# Supplementary Note: Stepwise Mutation of a Nanobody Against a PC4 C-Terminal Domain-Containing Protein

The target is the bacterial transcriptional coactivator p15 (PC4) C-terminal domain-containing protein, of which the sequence shown may be a single domain.

Target sequence: MSSTVEDLTIHYEEDGQIIVKELDKEVLTKGAWTTIMFRYQQLDRKTEEYGKDMYTIRRFRKMKGEYRPQSKFNISSPAQARKIIDALEGWLKDVEE

Starting nanobody, numbered sequentially along the chain: QVQLQESGGGLVQAGGSLRLSCAASGRTFRRLTFGWYRQAPGKERELVATITSGGTTNYADSVRGRFTIARDNAKNTVYLQMNSLNPEDTAVYYCNAEEIIFYKGKIKTYWGQGTQVTVSS

Backbone model:
């Protein structure tokens, strides 16, 4: 079901096994264009354990009664996340809130 | 993978009715968005009707009020009820399914082989 923002998830199971484990969801923008950041882990098939935290920013467009994926950007490590945070914080220091 | 098989096509007199069926294989039926498309000789394939996983429908202007798309999740089947047929409805009708793969952020598309509908005057 993908008709509401609450229904949007990246959680994925295959044959009863969780392949992508959604840990958290932060709605950044809500509307006909909806942006959500997910924190997740993937199953490591060699160790059968879930790997490090990963993050993904997903944009959806609501079209004809359902949200459809439009674009994504994956942040594959905490180190990449910190680089993004540092850049945005630097640019925002000159912006009035 | 999803496989789609259309049935129910045939020859019908103008003003008549026909019901097309699309049987879908696989365990993902409830997550799929289905559509019917048609292609007349010498023309491009065109959208006829769609139905989302949540049951929301949409129709091309040329068929609105005459055609009805429906889905039966228990039977893994999508239907197109075609009423008040005219010769301009003559075409090969194709079942289409879209699988929204949210974790990959992709849409995967499946097509049936088509079923012929011929409307005689």
């Amino acid at each position: 079901m993908s008709s509401t923002v609450e229904d949007l998830t990246i959680h994925y199971e295959e044959d009863g096994q969780i392949i992508v484990k959604e840990l958290d969801k932060e709605v950044l923008t809500k509307g006909a264009w909806t942006t959500i950041m997910f924190r997740y882990q993937q199953l490591d098939r060699k160790t059968e354990e879930y790997g490090k935290d990963m993050y993904t920013i997903r944009r959806f467009r609501k079209m004809k009664g359902e949200y459809r994926p439009q674009s994504k950007f994956n942040i594959s490590s905490p180190a990449q996340a910190r680089k993004i945070i540092d850049a945005l914080e630097g640019w925002l220091k000159d912006v009035e809130e | 993978q999803v496989q789609l098989q259309e049935s129910g096509g045939g020859l019908v007199q103008a003003g008549g009715s026909l019901r097309l069926s699309c049987a879908a294989s696989g365990r993902t039926f409830r997550r799929l968005t289905f559509g019917w498309y048609r292609q007349a000789p010498g023309k491009e394939r065109e959208l006829v009707a769609t139905i989302t996983s949540g049951g929301t429908t949409n129709y091309a202007d040329s068929v609105r009020g005459r055609f009805t798309i429906a889905r039966d999740n228990a039977k893994n089947t999508v239907y197109l009820q075609m009423n008040s047929l005219n010769p301009e409805d003559t075409a090969v009708y194709y079942c289409n399914a879209e699988e929204i793969i949210f974790y990959k952020g992709k849409i995967k598309t499946y097509w049936g082989q088509g079923t012929q509908v011929t409307v005689s005057s």

The structures and binding outcomes described here were all computed by structure prediction; none was measured.

## CDR3 at Leu8 and Phe60

Step 1 was the mutation phenylalanine 102 to tyrosine, in the nanobody's CDR3. The phenylalanine packed on the target's Ser2, Leu8 and Phe60, while its backbone hydrogen-bonded to the target's Arg58. The mutant was superior by the score and became the incumbent. Tyr102 still packed on Leu8 and Phe60, now with Met1, and kept the backbone bond to Arg58. Its side chain also gained a hydrogen bond to the backbone of the target's Tyr67, which probably helped: tyrosine keeps the aromatic ring and adds a polar hydroxyl. Elsewhere, the nanobody's Ser53 now packed on Met1, Ile100 packed on Glu66 and Glu98 formed a salt bridge with Lys64, while Asn58 lost its packing on Lys64.

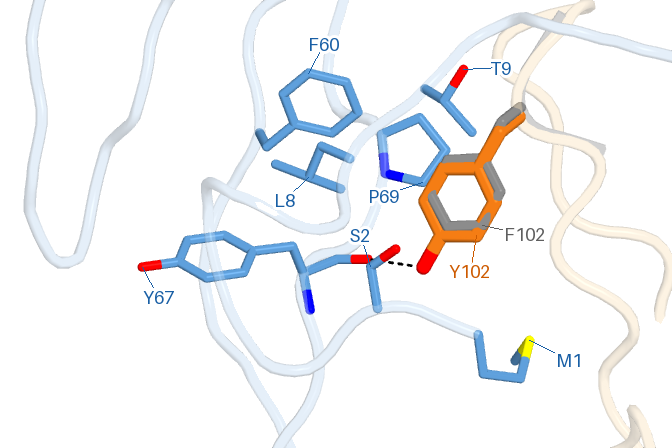
Phenylalanine 102 to tyrosine, with the old side chain in gray, the new one in orange and target residues including Leu8, Phe60 and Tyr67 in blue. Each close-up shows one of several predicted models, with close polar atoms joined by dashes; the text goes by what most predictions agree on, which may be fewer bonds.

Step 2 was the mutation tyrosine 102 to leucine. The tyrosine packed on the target's Met1, Leu8 and Phe60, with its backbone bonded to Arg58 and its side chain to the backbone of Tyr67. The leucine mutant was predicted to bind far more weakly, and the incumbent stayed. The nanobody could no longer be placed on the target with confidence, so no new contacts can be described. Leucine is hydrophobic but not aromatic. Since the starting design had managed with phenylalanine, the missing ring is a likelier cause than the missing hydroxyl alone.

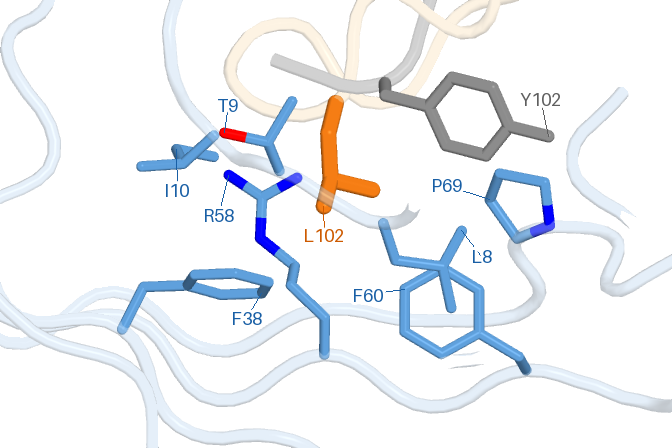
Tyrosine 102 to leucine, shown with target residues including Leu8, Arg58 and Phe60.

## CDR1 and CDR2 at Glu66

Step 3 combined four mutations: arginine 31 to lysine and threonine 33 to asparagine in CDR1, and threonine 52 to tryptophan and glycine 54 to asparagine in CDR2. In the incumbent, Arg31 made only marginal contact with the target's Met1, Thr33 hydrogen-bonded to Glu66 and packed on it, Thr52 packed on Glu66, and Gly54 had no lasting contact. The combination was predicted to bind better and became the new incumbent. Trp52 now packed on the target's Met63, Lys64, Glu66 and Arg68. The side chain of Asn54 hydrogen-bonded to the backbone of Lys64, and the nanobody's Thr56 packed on Lys64. Asn33 kept the hydrogen bond to Glu66, whereas Lys31 touched nothing consistently. Glu98 lost its salt bridge with Lys64, but also its close approach to the like-charged Glu66. The large tryptophan surface is a plausible contributor, though this step could not divide the credit among the four.

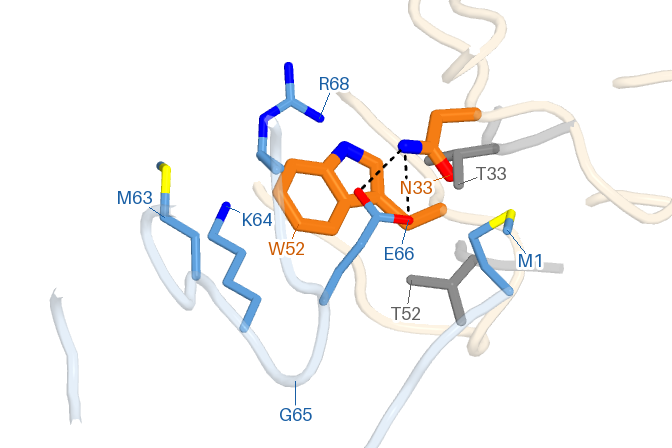
Threonine 52 to tryptophan and threonine 33 to asparagine, shown with target residues including Met63, Lys64, Glu66 and Arg68.

## CDR3 from Arg58 to Lys72, with CDR neighbors

Step 4 was the mutation isoleucine 107 to phenylalanine, in CDR3. The isoleucine packed on the target's Arg68 and Pro69. With phenylalanine there, the design was inferior by the score, and by a wide margin, so the incumbent was retained. The model gave no trustworthy placement from which to read contacts. Both residues are hydrophobic, so the larger aromatic side chain may simply have been too bulky for this site.

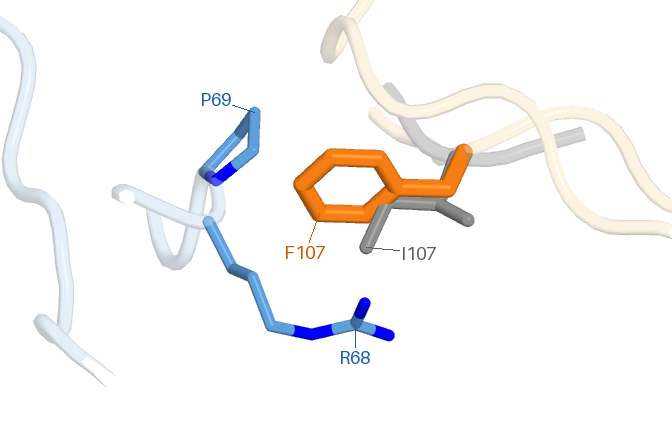
Isoleucine 107 to phenylalanine, laid onto the earlier design's pose beside target residues Arg68 and Pro69.

Step 5 was the mutation lysine 104 to arginine. The lysine's listed contact was a hydrogen bond from its backbone to the target's Lys72. The mutant was predicted to bind about as well as the incumbent, which was kept. Arg104 made the same backbone bond, and a contact that does not use the side chain would be expected to survive such a change.

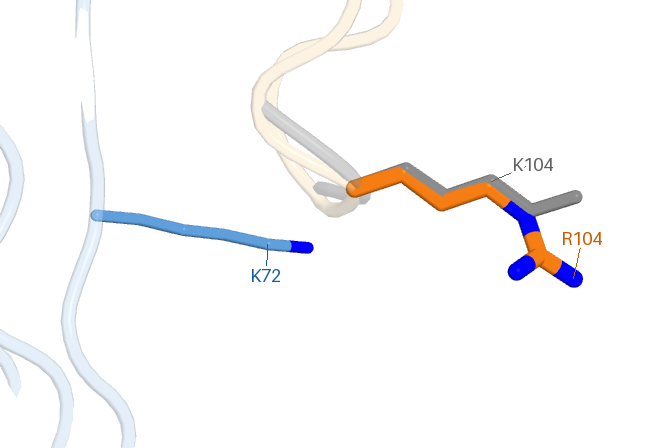
Lysine 104 to arginine, shown with target residue Lys72.

Step 6 combined serine 53 to aspartate and asparagine 54 to lysine in CDR2 with tyrosine 102 to alanine and tyrosine 103 to arginine in CDR3. Ser53 grazed the target's Met1 and Glu66, and the side chain of Asn54 bonded to the backbone of Lys64. Tyr102 packed on Leu8, Phe60 and Pro69, with its backbone bonded to Arg58 and its side chain to the backbone of Tyr67. Tyr103 packed on Ile10 and Tyr12, and its backbone also bonded to Arg58. The combination was predicted to bind much worse, and the incumbent stood. No reliable interface remained to inspect. Losing two aromatic rings from a largely hydrophobic patch probably hurt, but the four mutations cannot be separated.

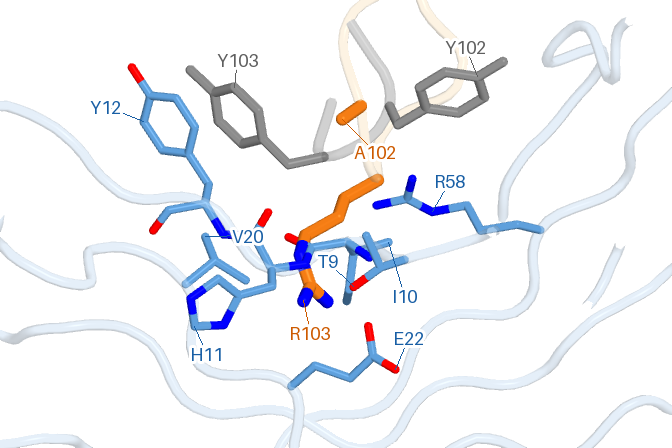
Tyrosine 102 to alanine and tyrosine 103 to arginine, laid onto the earlier design's pose with target residues including Ile10, Tyr12 and Arg58.

Step 7 was the mutation lysine 106 to glutamate. The lysine only brushed the target's Pro69. The mutant was superior by the score and replaced the incumbent. Glu106 formed a salt bridge with the target's Lys72. This attraction between opposite charges, which a lysine could not offer, is the likely reason for the gain.

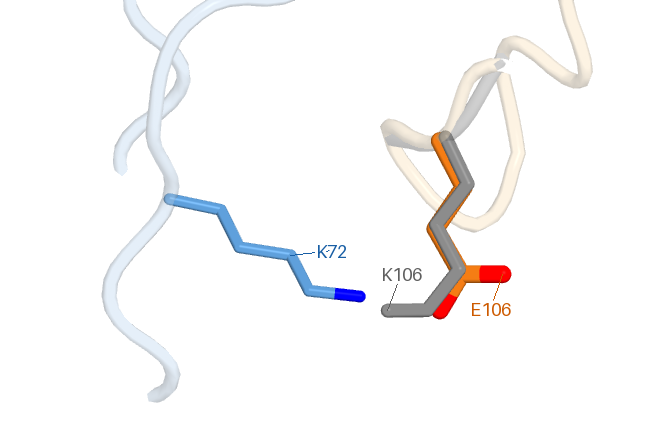
Lysine 106 to glutamate, shown with target residue Lys72.

Step 8 combined lysine 31 to serine in CDR1 with isoleucine 100 to valine, glycine 105 to phenylalanine and isoleucine 107 to threonine in CDR3. Lys31 was at most glancing against the target's Met1. Ile100 packed on Glu66 and Pro69, Gly105 lay lightly against Arg58, Pro69 and Lys72, and Ile107 packed on Arg68 and Pro69. The result was a design predicted to bind far more weakly than the incumbent, which was carried on unchanged. Confidence in the docked arrangement was lost, leaving no contacts to compare. Threonine is more polar than isoleucine and may have weakened the packing at 107, but the combination does not show which mutation did the damage.

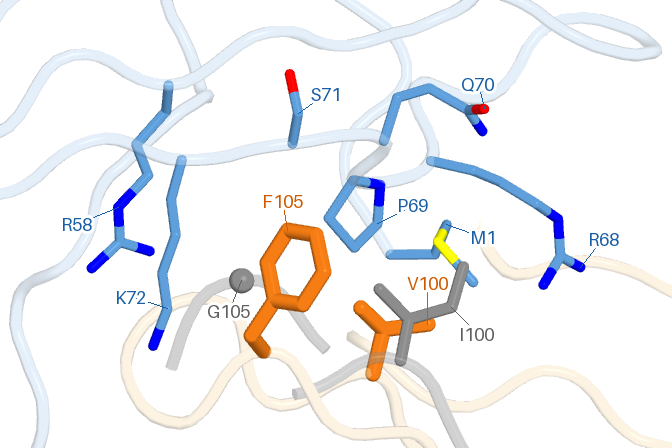
Glycine 105 to phenylalanine and isoleucine 100 to valine, shown with target residues including Arg58, Pro69 and Lys72.

Step 9 was the mutation lysine 104 to leucine. As before, the lysine's contact was a backbone hydrogen bond to the target's Lys72. By the score the mutant was level with the incumbent, which remained in place. Leu104 kept the backbone bond. Lysine, arginine and leucine thus gave similar predictions, suggesting that the side chain here matters little.

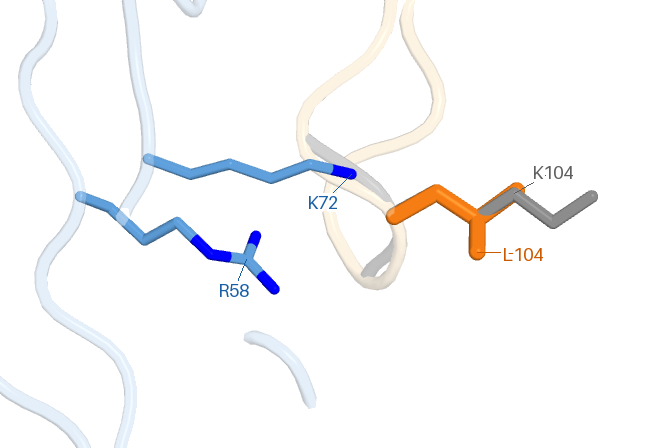
Lysine 104 to leucine, shown with target residues Arg58 and Lys72.

Step 10 was the mutation isoleucine 100 to leucine. The isoleucine packed on the target's Glu66 and Pro69. The two designs were predicted to bind about equally well, and the incumbent was not replaced. Leu100 packed on Glu66 and Pro69 and also reached Arg68. The near-equal outcome fits two hydrophobic side chains of the same size.

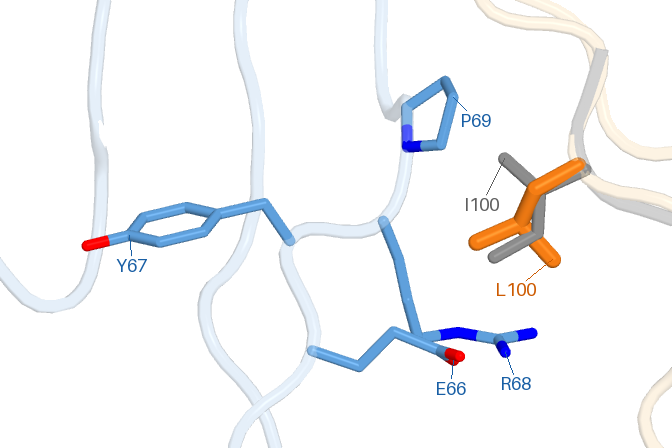
Isoleucine 100 to leucine, shown with target residues including Glu66, Arg68 and Pro69.

## CDR1 and CDR2, alone and with CDR3

Step 11 was the mutation lysine 31 to threonine, in CDR1. The lysine had no more than a fringe contact with the target's Met1. The score hardly moved, and the incumbent was kept. Thr31 had no lasting contact with the target, consistent with a position at the margin of the interface.

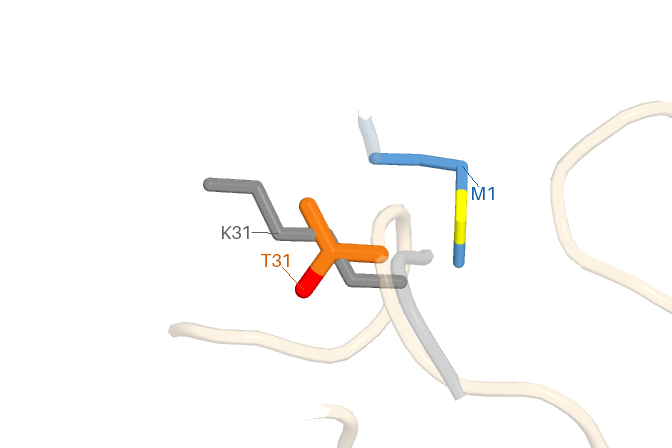
Lysine 31 to threonine, shown with target residue Met1.

Step 12 combined serine 53 to arginine in CDR2 with tyrosine 103 to asparagine, lysine 104 to leucine and glutamate 106 to leucine in CDR3. Ser53 packed on the target's Met1. Tyr103 packed on Ile10 and Tyr12 with its backbone bonded to Arg58, Lys104 made its backbone bond to Lys72, and Glu106 held a salt bridge with Lys72. The combination was inferior by the score, and the incumbent survived. Arg53 gained a salt bridge with Glu66, and Asn103 and Leu104 kept the contacts of the residues they replaced. Leu106, however, only skimmed Pro69. An uncharged leucine cannot pair with Lys72, so that loss may have contributed, although the changes at 53 and 103 cannot be excluded.

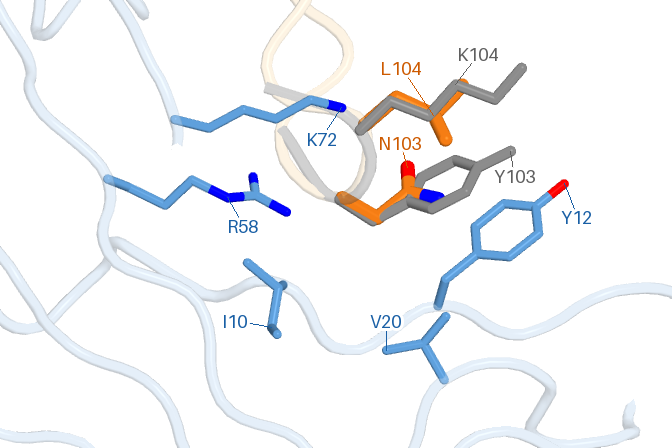
Tyrosine 103 to asparagine and lysine 104 to leucine, shown with target residues including Ile10, Tyr12, Arg58 and Lys72.

Step 13 was the mutation asparagine 58 to aspartate, in CDR2. The asparagine was only in loose contact with the target's Lys64. The mutant was predicted to bind no better and no worse than the incumbent, which stayed. Asp58 formed a salt bridge with Lys64, as its negative charge allows, but the nanobody's Trp52 lost its packing on Met63. The gain and the loss may have offset each other.

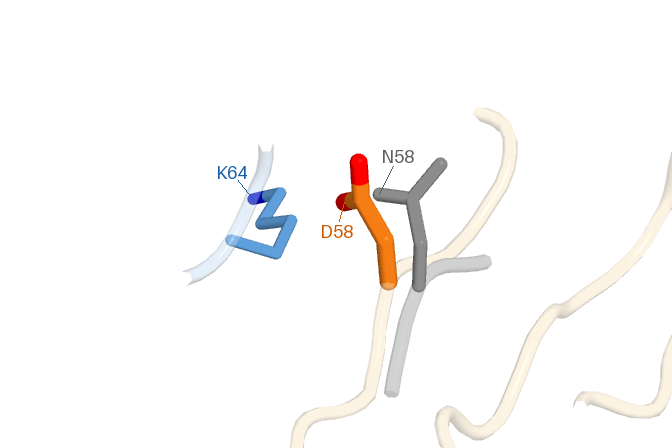
Asparagine 58 to aspartate, shown with target residue Lys64.

## CDR3 and CDR2 across the epitope

Step 14 was the mutation glycine 105 to histidine, in CDR3. The glycine sat lightly against the target's Arg58, Pro69 and Lys72. The outcome was a tie by the score, and the incumbent was retained. His105 packed on Arg58, Phe60, Pro69, Ser71 and Lys72, and its side chain hydrogen-bonded to the backbones of Arg59, Gln70 and Ser71. Meanwhile, the nanobody's Glu106 lost its salt bridge with Lys72. That loss may have cancelled the benefit of the new contacts.

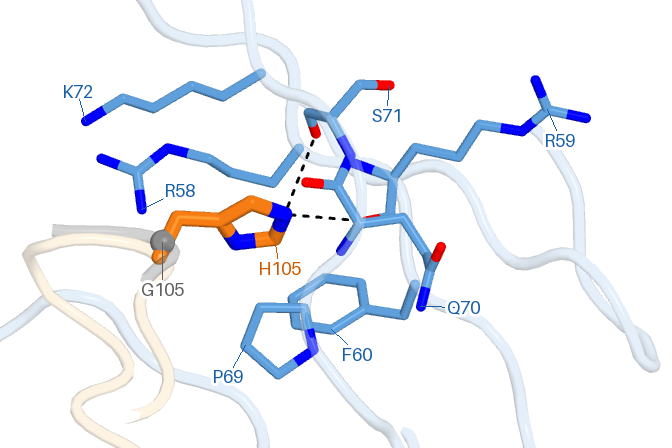
Glycine 105 to histidine, shown with target residues including Arg59, Pro69, Gln70, Ser71 and Lys72.

Step 15 combined glutamate 98 to tyrosine, isoleucine 100 to phenylalanine, tyrosine 102 to histidine and tyrosine 103 to arginine, all in CDR3. Glu98 held a salt bridge with the target's Arg68, and Ile100 packed on Glu66 and Pro69. Tyr102 packed on Leu8 and Phe60, with its backbone bonded to Arg58 and its side chain to the backbone of Tyr67. Tyr103 packed on Ile10 and Tyr12, with its own backbone bond to Arg58. This design was predicted to bind far worse, and the incumbent was unchanged. The prediction no longer supported a definite interface. Tyrosine cannot replace the charge that Glu98 offered Arg68, but with four mutations made together the cause stays open.

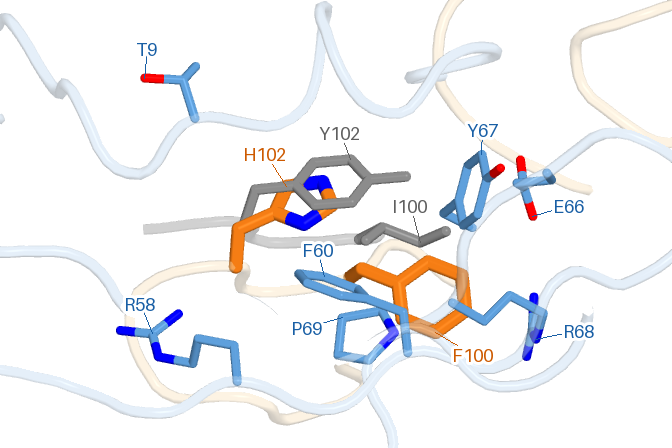
Tyrosine 102 to histidine and isoleucine 100 to phenylalanine, laid onto the earlier design's pose with target residues including Phe60, Glu66, Tyr67 and Pro69.

Step 16 was the mutation tryptophan 52 to aspartate, in CDR2. The tryptophan packed on the target's Met63, Lys64, Glu66 and Arg68. The mutant was predicted to bind more weakly, and the incumbent held. Asp52 lay close to Glu66, where two negative charges would be expected to repel. The nanobody's Asn54 also lost its hydrogen bond to the backbone of Lys64, and Thr56 its packing on Lys64.

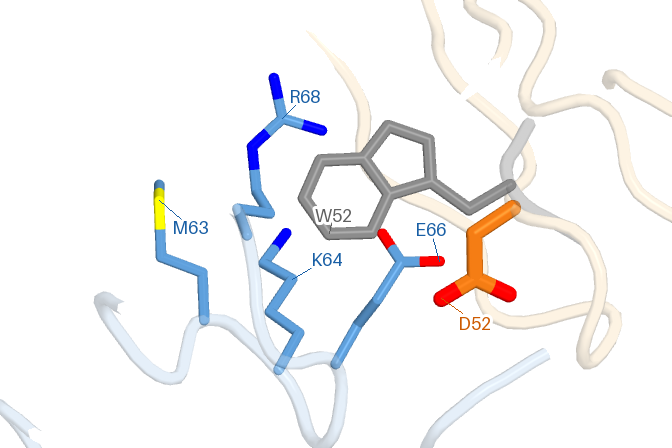
Tryptophan 52 to aspartate, shown with target residues Met63, Lys64, Glu66 and Arg68.

Step 17 was the mutation tyrosine 103 to proline, in CDR3. The tyrosine packed on the target's Ile10 and Tyr12, and its backbone hydrogen-bonded to Arg58. The proline mutant was inferior by the score by a large margin, and the incumbent was kept. No dependable pose was left to examine. Proline lacks the aromatic ring and also stiffens the backbone, which may have disturbed the loop.

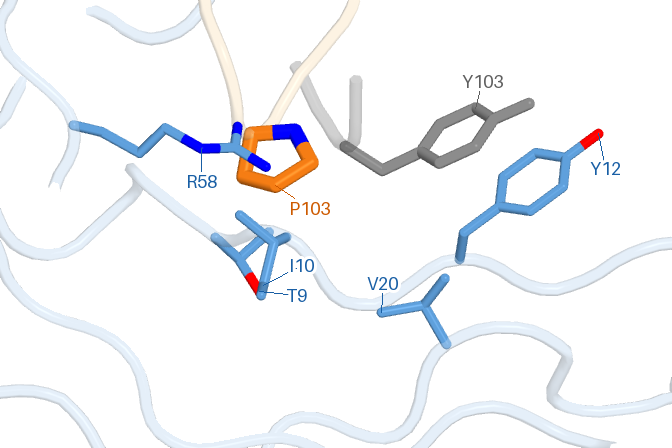
Tyrosine 103 to proline, laid onto the earlier design's pose with target residues including Ile10, Tyr12 and Arg58.

## The final design

The best design overall was the one reached at step 7. It carried lysine 31, asparagine 33, tryptophan 52, asparagine 54, tyrosine 102 and glutamate 106, and it was far superior to the starting nanobody by the score. Its modelled interface was held with only moderate confidence.

Final nanobody sequence: QVQLQESGGGLVQAGGSLRLSCAASGRTFRKLNFGWYRQAPGKERELVATIWSNGTTNYADSVRGRFTIARDNAKNTVYLQMNSLNPEDTAVYYCNAEEIIYYKGEIKTYWGQGTQVTVSS

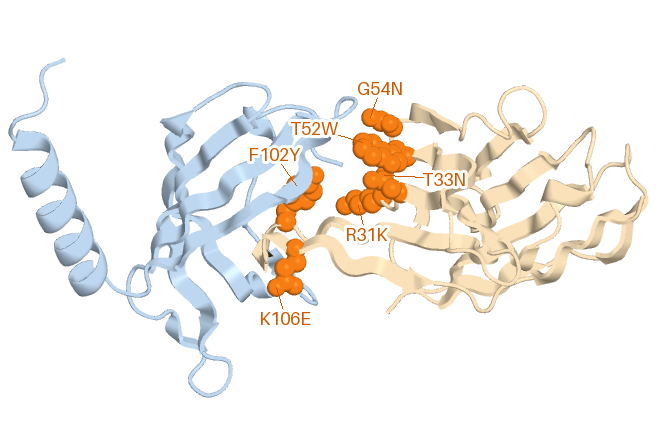
The whole final complex, with the target in pale blue, the nanobody in pale orange and the side chains that differ from the start as orange spheres.

## What this target wants from a binder

The predictions favored a CDR3 that sets aromatic and hydrophobic side chains against the target's hydrophobic patches. Position 102 called for an aromatic residue: tyrosine outscored phenylalanine, and leucine was far worse. Tyrosine was also the best residue tried at 103, beside Ile10 and Tyr12. Proline there should be avoided, and arginine appeared only in combinations that failed badly. Position 107 favored isoleucine over the bulkier phenylalanine, while 100 accepted either isoleucine or leucine.

Charge had to match its surroundings. Glutamate 106, facing Lys72, was superior to lysine, yet the histidine 105 design lost that salt bridge at no net cost, so the bridge may be replaceable. Glutamate 98 paired with Arg68 and is best kept, although it was changed only within a failed combination. In CDR2, a broad tryptophan at 52 was favored over aspartate, which sat near the like-charged Glu66. Asparagines 33 and 54 made suitable polar contacts, but arrived together with Trp52, so their separate worth is unknown.

Positions 31, 58, 104 and 105 tolerated the single mutations tried and offer room for variation, though phenylalanine at 105 was part of a failed combination.